Substitutions in a nanobody against Wallemia ribosomal protein S6

The starting design was a 124-residue nanobody modelled against ribosomal protein S6 from Wallemia, with all three CDR loops resting on a patch formed by helix and strand. Every structure and outcome described here was computed, by predicting the complex and scoring its interface, and none was measured.

Target sequence: MSYDAISIIACFFQGQIKMPLYNILCVAAHYPEIAPIRELLKTTTQIINNGGGLIKNVDYWGTQTLPNKMIRHQQIYDKGDYVHMSFLASPPLLKNVNNLLKLDPRVIRWQTTKEKM

Starting nanobody, numbered sequentially rather than by an antibody scheme: QVQLVESGGGLVQAGGSLRLSCAASGFPFELFAMGWYRQAPGKQRELVAAINLLDTTLYGDSVKGRFTISRGNAKNTVYLQMNSLSVEDTAVYYCARNKTGYTLTSERSEYPYWGQGTQVTVSS

This is the structural model for those sequences.
Amino acid sequence: MSYDAISIIACFFQGQIKMPLYNILCVAAHYPEIAPIRELLKTTTQIINNGGGLIKNVDYWGTQTLPNKMIRHQQIYDKGDYVHMSFLASPPLLKNVNNLLKLDPRVIRWQTTKEKM
Amino acid sequence: QVQLVESGGGLVQAGGSLRLSCAASGFPFELFAMGWYRQAPGKQRELVAAINLLDTTLYGDSVKGRFTISRGNAKNTVYLQMNSLSVEDTAVYYCARNKTGYTLTSERSEYPYWGQGTQVTVSS
């Protein structure tokens, strides 16, 4: 058996056994009704599930006045709804999730962190 | 602020049915998991059913197939339909809100908010 075959097998097992755990803190626009926020969460969880990810938690942290007014999609926001999601995903799946959030008009800002473990 | 008010309890004959309601206020109802617990005299509270923001459900083993949890998001209300009741179902039933929206669990520490409870009594 060549050293290349052993390296391929080790790489394959590593890819199958371990997906990184990501956290996203999302600041969404505040709406009079909660349905737009619920739809954002449903869409995001569907993308994660369909891409082979595993959702750990989805938390709503509440509405906060933003410390500085934010401009997104040519609108000014002084409040935001904070949502936290944690999930296991491949890096390509995370890229797709980030693209979703980037294009969604309900999202003011988001920050992704990767957890070791 | 967070308020959970149960209703629909009462006396029912064995084999009968009863529907409990829990009216919720003070939080964005659609984004949180909700649960029903019960406590019989001299026993610890036990999970009966839970439902998350995606309407996925979890049931206690003793009620599977007989009880159904559901939610009416337009009315901010969670329901427990109880069929084929027996005397062992006699308990105070409590509505509870999970601290999160997705996780389904029987861990009591994950439910920081509770209603006052409604009595269900099943007579033979």
């Amino acid at each position: 058996m060549s050293y290349d075959a052993i390296s391929i097998i080790a790489c394959f097992f590593q890819g199958q056994i371990k997906m990184p755990l990501y956290n996203i803190l999302c600041v969404a626009a505040h709406y009079p009704e909660i349905a737009p926020i619920r739809e954002l969460l449903k869409t995001t969880t569907q993308i994660i599930n369909n891409g082979g990810g595993l959702i750990k938690n989805v938390d709503y942290w509440g509405t906060q006045t933003l410390p500085n007014k934010m401009i997104r999609h040519q609108q000014i926001y002084d409040k935001g709804d904070y949502v936290h999601m944690s999930f296991l995903a491949s890096p390509p799946l995370l890229k797709n999730v980030n693209n979703l959030l980037k294009l969604d008009p309900r999202v003011i800002r988001w920050q992704t962190t990767k957890e070791k473990m | 602020q967070v308020q959970l008010v149960e209703s629909g309890g009462g006396l029912v004959q064995a084999g009968g049915s009863l529907r409990l309601s829990c009216a919720a206020s003070g939080f964005p109802f659609e984004l949180f998991a909700m649960g029903w617990y019960r406590q019989a005299p001299g026993k610890q509270r036990e999970l009966v059913a839970a439902i998350n923001l995606l309407d996925t459900t979890l049931y206690g083993d003793s009620v599977k197939g007989r009880f159904t949890i559901s939610r009416g998001n337009a009315k901010n209300t969670v329901y427990l339909q109880m069929n084929s009741l027996s005397v062992e179902d006699t308990a105070v039933y409590y509505c509870a809100r999970n601290k999160t929206g997705y996780t389904l669990t029987s861990e009591r520490s994950e439910y920081p908010y509770w209603g006052q409870g409604t009595q269900v009594t099943v007579s033979s």

In CDR1, P28, E30, L31 and F32 together covered target I34, R38 and Y60. In CDR2, L53 and L54 met target L41 and K42 on the helix. CDR3 followed the strand, where T100 lay against target D59, G101 made a backbone-to-backbone hydrogen bond with target V58, Y102 rested on target I55 and V58, and T103 hydrogen-bonded to target N57.

The first mutant combined P28A, at a proline touching target I34 and Y60, with T56D, at a CDR2 position without lasting target contact. It scored about level with the start, which remained the incumbent. A28 reached the same residues and D56 stayed out of contact, suggesting that the proline ring was dispensable.

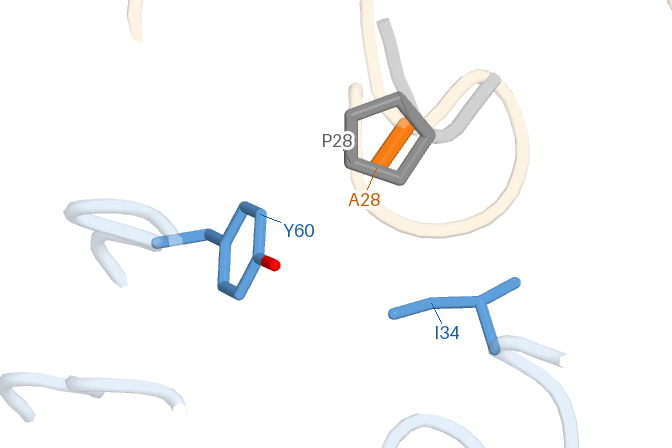
P28A beside target I34 and Y60, with the old side chain gray, the new one orange and target residues blue. In every panel, a dashed line is a polar contact in that particular model; some don't hold up in repeat predictions, and the text doesn't count them.

F32G, L54V and Y102R changed one residue in each loop, where F32 had touched target Y60, L54 target K42, and Y102 target I55 and V58. The mutant scored far below the incumbent. It could not be placed reliably on the target, so its contacts were unknown. Removing two aromatic rings and shortening a leucine probably gave up too much nonpolar surface.

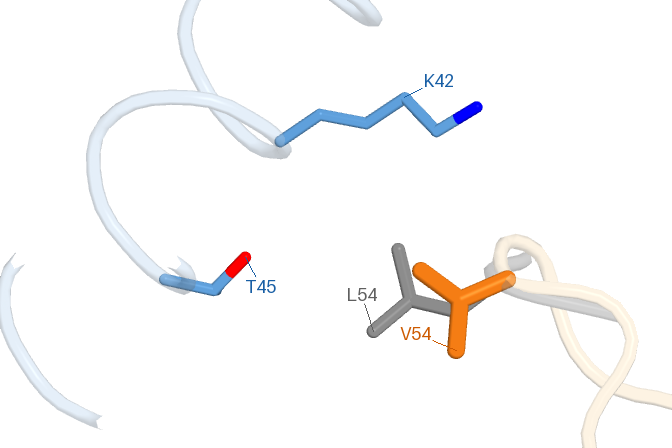
L54V near target K42 and T45, with the mutant laid onto the incumbent's pose.

L31A shortened the leucine lying against target I34, R38 and Y60, while Y102M replaced the ring over target I55 and V58. The pair was predicted to be severely damaging, and no dependable binding mode emerged. Alanine may have been too short to span that CDR1 site, though the methionine could equally have been responsible.

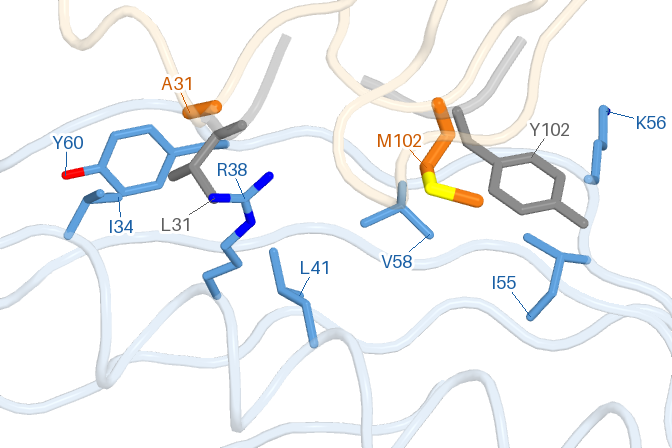
L31A and Y102M among target I34, R38, I55, V58 and Y60.

Next came L53A, at the contact with target L41, and T100F, beside target D59. Predicted binding was far worse, and the nanobody's position became uncertain. A hydrophobic contact with the helix may have been lost, and a bulky ring may have been a poor neighbour for an aspartate.

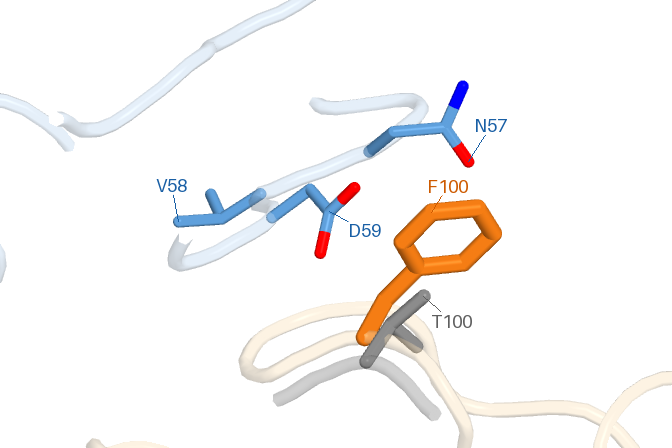
T100F beside target N57, V58 and D59.

E30D shortened the glutamate touching target I34 and R38. It came with F32M and Y102V, which replaced the rings on target Y60 and on target I55 and V58, respectively. This mutant was inferior by the score. Its placement was too doubtful to read contacts from, but reduced reach and lost aromatic surface were plausible causes.

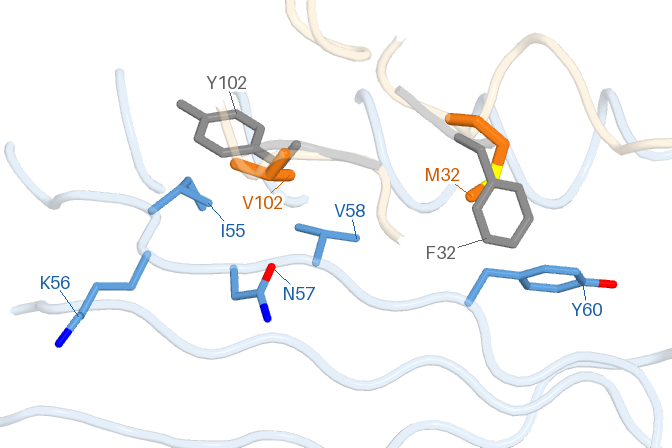
Y102V and F32M with target I55, V58 and Y60.

P28W and T100Y put large rings where proline had met target I34 and Y60 and threonine had met target D59, and Y102M again altered the contact with target I55 and V58. The modelled interface deteriorated sharply, leaving no trustworthy arrangement. Crowding by the new rings and loss of the tyrosine were both possible reasons.

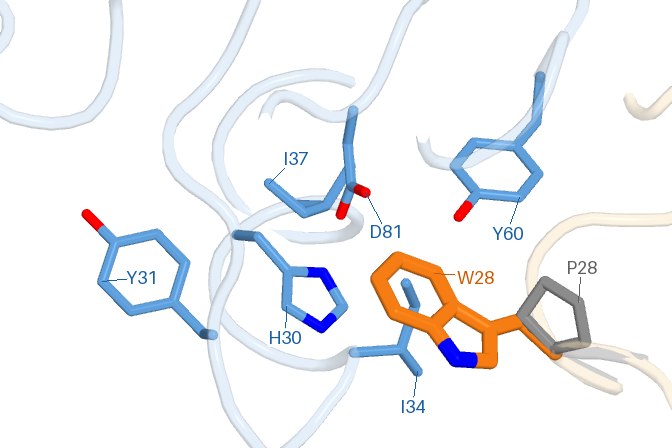
P28W near target I34, I37 and Y60, superimposed on the incumbent's pose.

T56E changed the CDR2 threonine that lacked a stable partner, and T100S removed a methyl group next to target D59. The mutant scored above the starting design and became the incumbent, carrying both substitutions forward. E56 made no lasting contact and S100 only grazed target V58 and D59, so their contacts did not explain the gain.

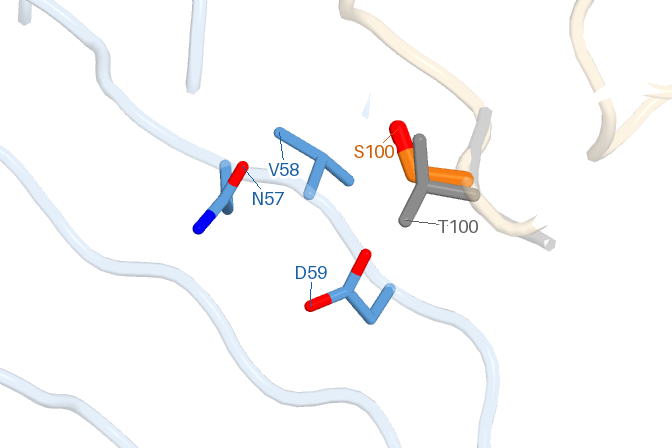
T100S alongside target N57, V58 and D59.

On this background, L31Y, L53G and G101K were tried together. L31 now touched target I34, I37, R38 and Y60; L53 touched target V58 and hydrogen-bonded through its backbone to target R38; and G101 retained its backbone bond to target V58. The combination was far inferior by the score and yielded no reliable complex. Tyrosine and lysine may have crowded their sites, while glycine at 53 removed a hydrophobic side chain.

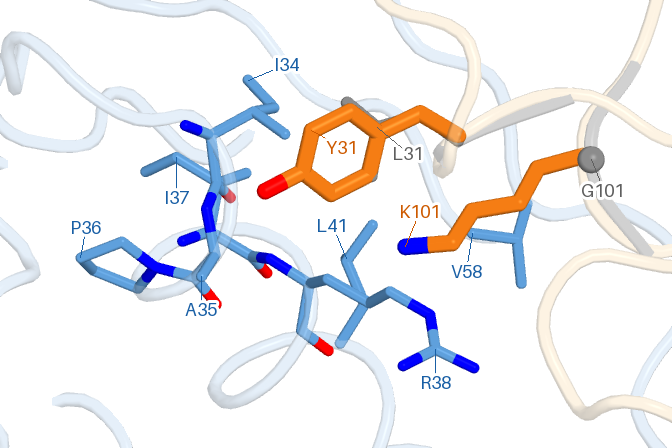
L31Y and G101K overlaid on the incumbent's pose, near target I34, I37, R38 and V58.

S100G removed the serine side chain that brushed target V58 and D59, and Y102R put a charge where tyrosine had covered target I55 and V58. This mutant was predicted to bind much worse, with its orientation unresolved. Arginine probably suited those nonpolar residues poorly, and a second consecutive glycine may have loosened CDR3.

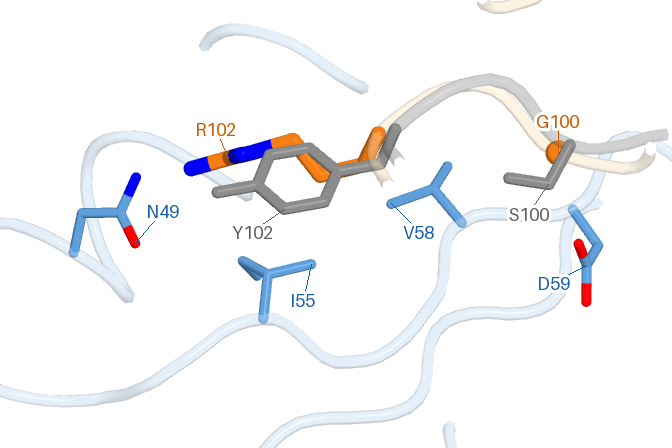
Y102R and S100G with target N49, I55, V58 and D59.

P28A returned, at the contact with target I34 and Y60, alongside L53F and S106G. L53 had touched target V58 and bonded through its backbone to target R38, whereas S106 in CDR3 had no regular partner. The modelled interface improved greatly, and all three substitutions joined T56E and T100S in the new incumbent. F53 kept the leucine's contacts and also reached target L41, while S100 gained a hydrogen bond to target D59. A28 retained the proline's partners, and G106 made no consistent contact. A ring filling the space between helix and strand was the likeliest explanation, especially as P28A had appeared earlier in a neutral mutant, but L53F was never tested alone.

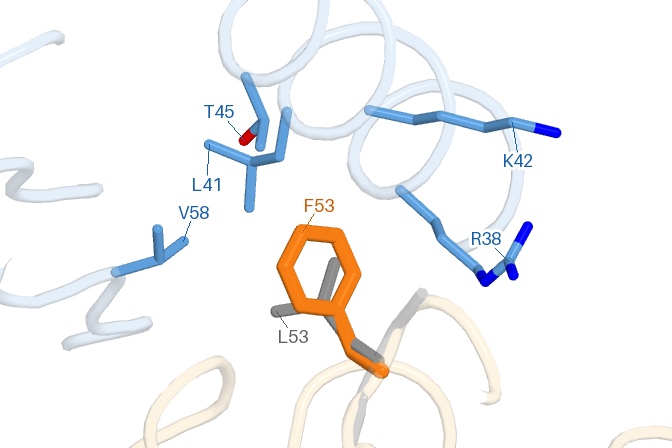
L53F among target R38, L41, K42, T45 and V58.

F32W and L54W enlarged the residues touching target Y60 and target K42 and T45, respectively. With them, Y102L replaced the tyrosine that now lay against target T45, I55 and V58. The result fell far below the incumbent, without a credible docking geometry. All three replacements were hydrophobic, which suggested that size and shape mattered as well.

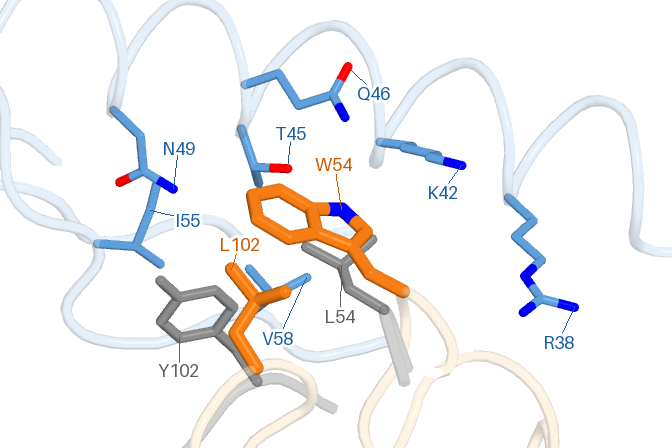
L54W and Y102L near target K42, T45, I55 and V58.

L31Q, S100M and Y102Q followed. L31 had touched target I34, R38 and Y60, S100 had hydrogen-bonded to target D59 and the backbone of target V58, and Y102 had covered target T45, I55 and V58. The set was predicted to be highly damaging, and the complex was poorly defined. The chemistry was probably mismatched, with polar amides at largely nonpolar sites and no hydroxyl left at 100.

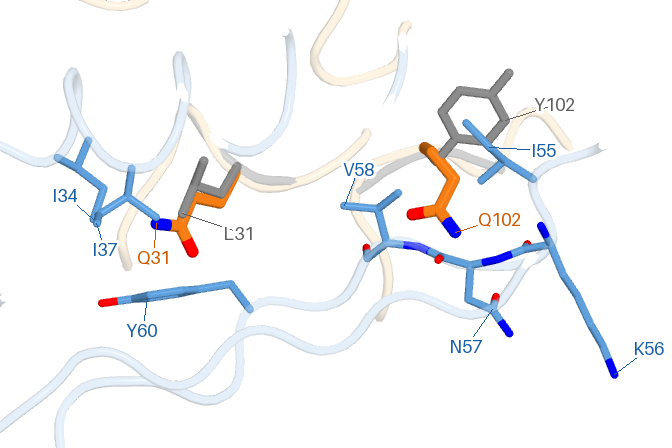
L31Q and Y102Q placed on the incumbent's pose, with target I34, I55, V58 and Y60.

L31I moved the branch point of the side chain against target I34, R38 and Y60. G101F and T103L accompanied it, at residues that hydrogen-bonded to the backbones of target V58 and K56, respectively. The mutant scored far lower and could not be positioned with confidence. Glycine may have allowed a close approach to the strand that phenylalanine, like lysine earlier, obstructed, although neither was tested alone.

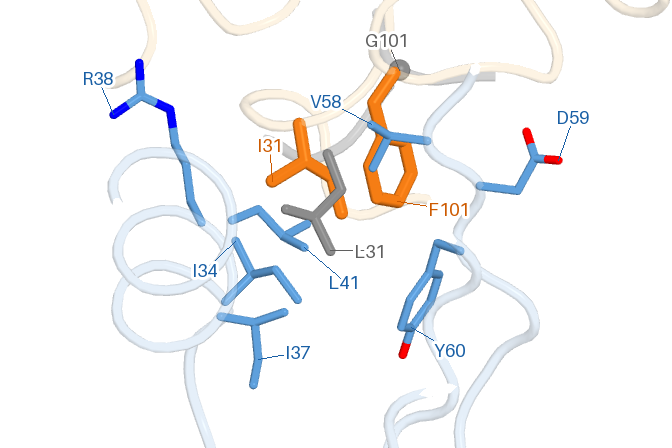
L31I and G101F with target I34, R38, V58 and Y60.

E30L replaced the glutamate against target I34 and R38, and T103E replaced the threonine bonded to the backbone of target K56. The pair was predicted to be tolerated, scoring about the same, and the incumbent stayed. L30 kept both partners and added target A35. E103 had no persistent contact, and S100 lost its hydrogen bonds to target V58 and D59. Extra nonpolar contact on the helix may have offset the losses along the strand.

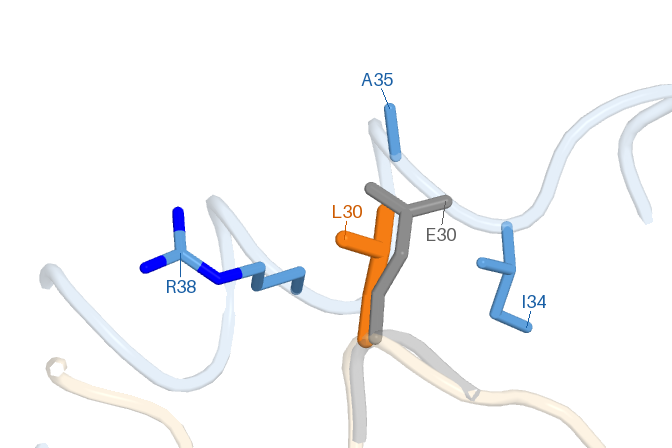
E30L beside target I34, A35 and R38.

L31F and F32Y altered the neighbours that shared target Y60, with L31 also touching target I34 and R38, while T103I removed the hydroxyl bonded to target K56. The modelled interface deteriorated greatly. F31 touched target I34, I37, L41 and Y60 but no longer R38, Y32 lost regular contact, and I103 only skimmed target I55 and K56. S100 exchanged its bond to target D59 for one to target N57. The larger ring at 31 may have displaced its neighbour, though either of the other substitutions could have contributed.

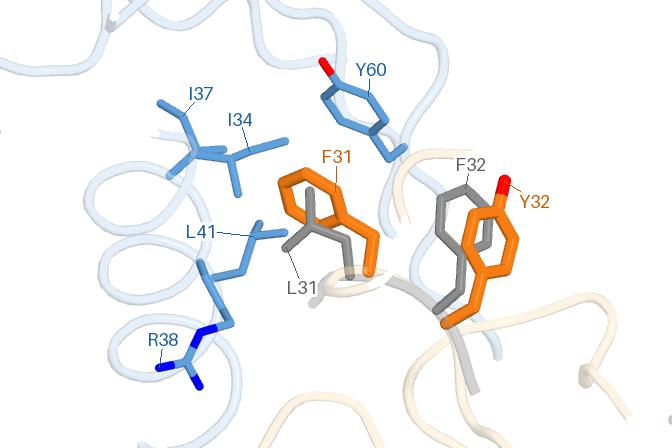
L31F and F32Y among target I34, I37, R38, L41 and Y60.

E30V, at the contact with target I34 and R38, was paired with Y102F, which removed the hydroxyl from the ring over target T45, I55 and V58. Predicted binding was worse, so the incumbent was kept. Both new residues retained the old partners and F53 additionally touched target K42, but S100 lost its hydrogen bonds to target V58 and D59. Those bonds had also vanished in the tolerated E30L and T103E mutant, so their loss was at most a partial explanation.

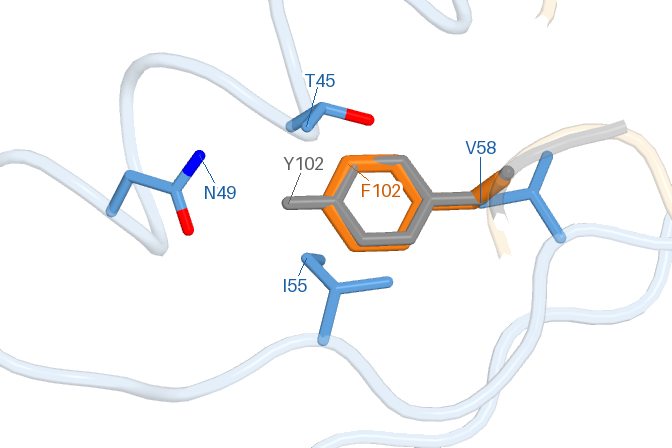
Y102F with target T45, N49, I55 and V58.

The best design overall carried P28A, L53F, T56E, T100S and S106G. It scored far above the start, and its interface was predicted with confidence.

Final sequence: QVQLVESGGGLVQAGGSLRLSCAASGFAFELFAMGWYRQAPGKQRELVAAINFLDETLYGDSVKGRFTISRGNAKNTVYLQMNSLSVEDTAVYYCARNKSGYTLTGERSEYPYWGQGTQVTVSS

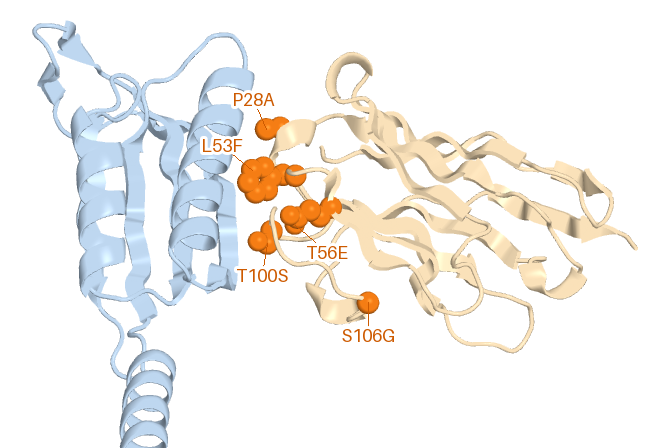
The whole final complex, with the target pale blue, the nanobody pale orange and side chains that differ from the start as orange spheres.

The predictions favored a binder that covered the target's nonpolar helix and strand surface with closely fitting side chains. In CDR1, that meant leucine at 31 against target I34, R38 and Y60, phenylalanine at 32 against target Y60, and a compact alanine or proline at 28. Position 30 accepted leucine as well as glutamate in one pairing. In CDR2, they favored phenylalanine at 53, bridging target L41 and V58, with leucine retained at 54. In CDR3, they favored a small hydrogen-bonding serine at 100, glycine at 101 against the strand backbone, and tyrosine at 102 over target T45, I55 and V58. Threonine at 103 supplied a hydrogen bond but appeared less essential.

The changes to avoid, by these predictions, were bulky residues at 100 or 101, very small ones at 53, and replacement of L31, F32 or Y102. Every mutant containing such a change scored below its incumbent, although each carried several substitutions, so the preferences at individual positions remained inferences.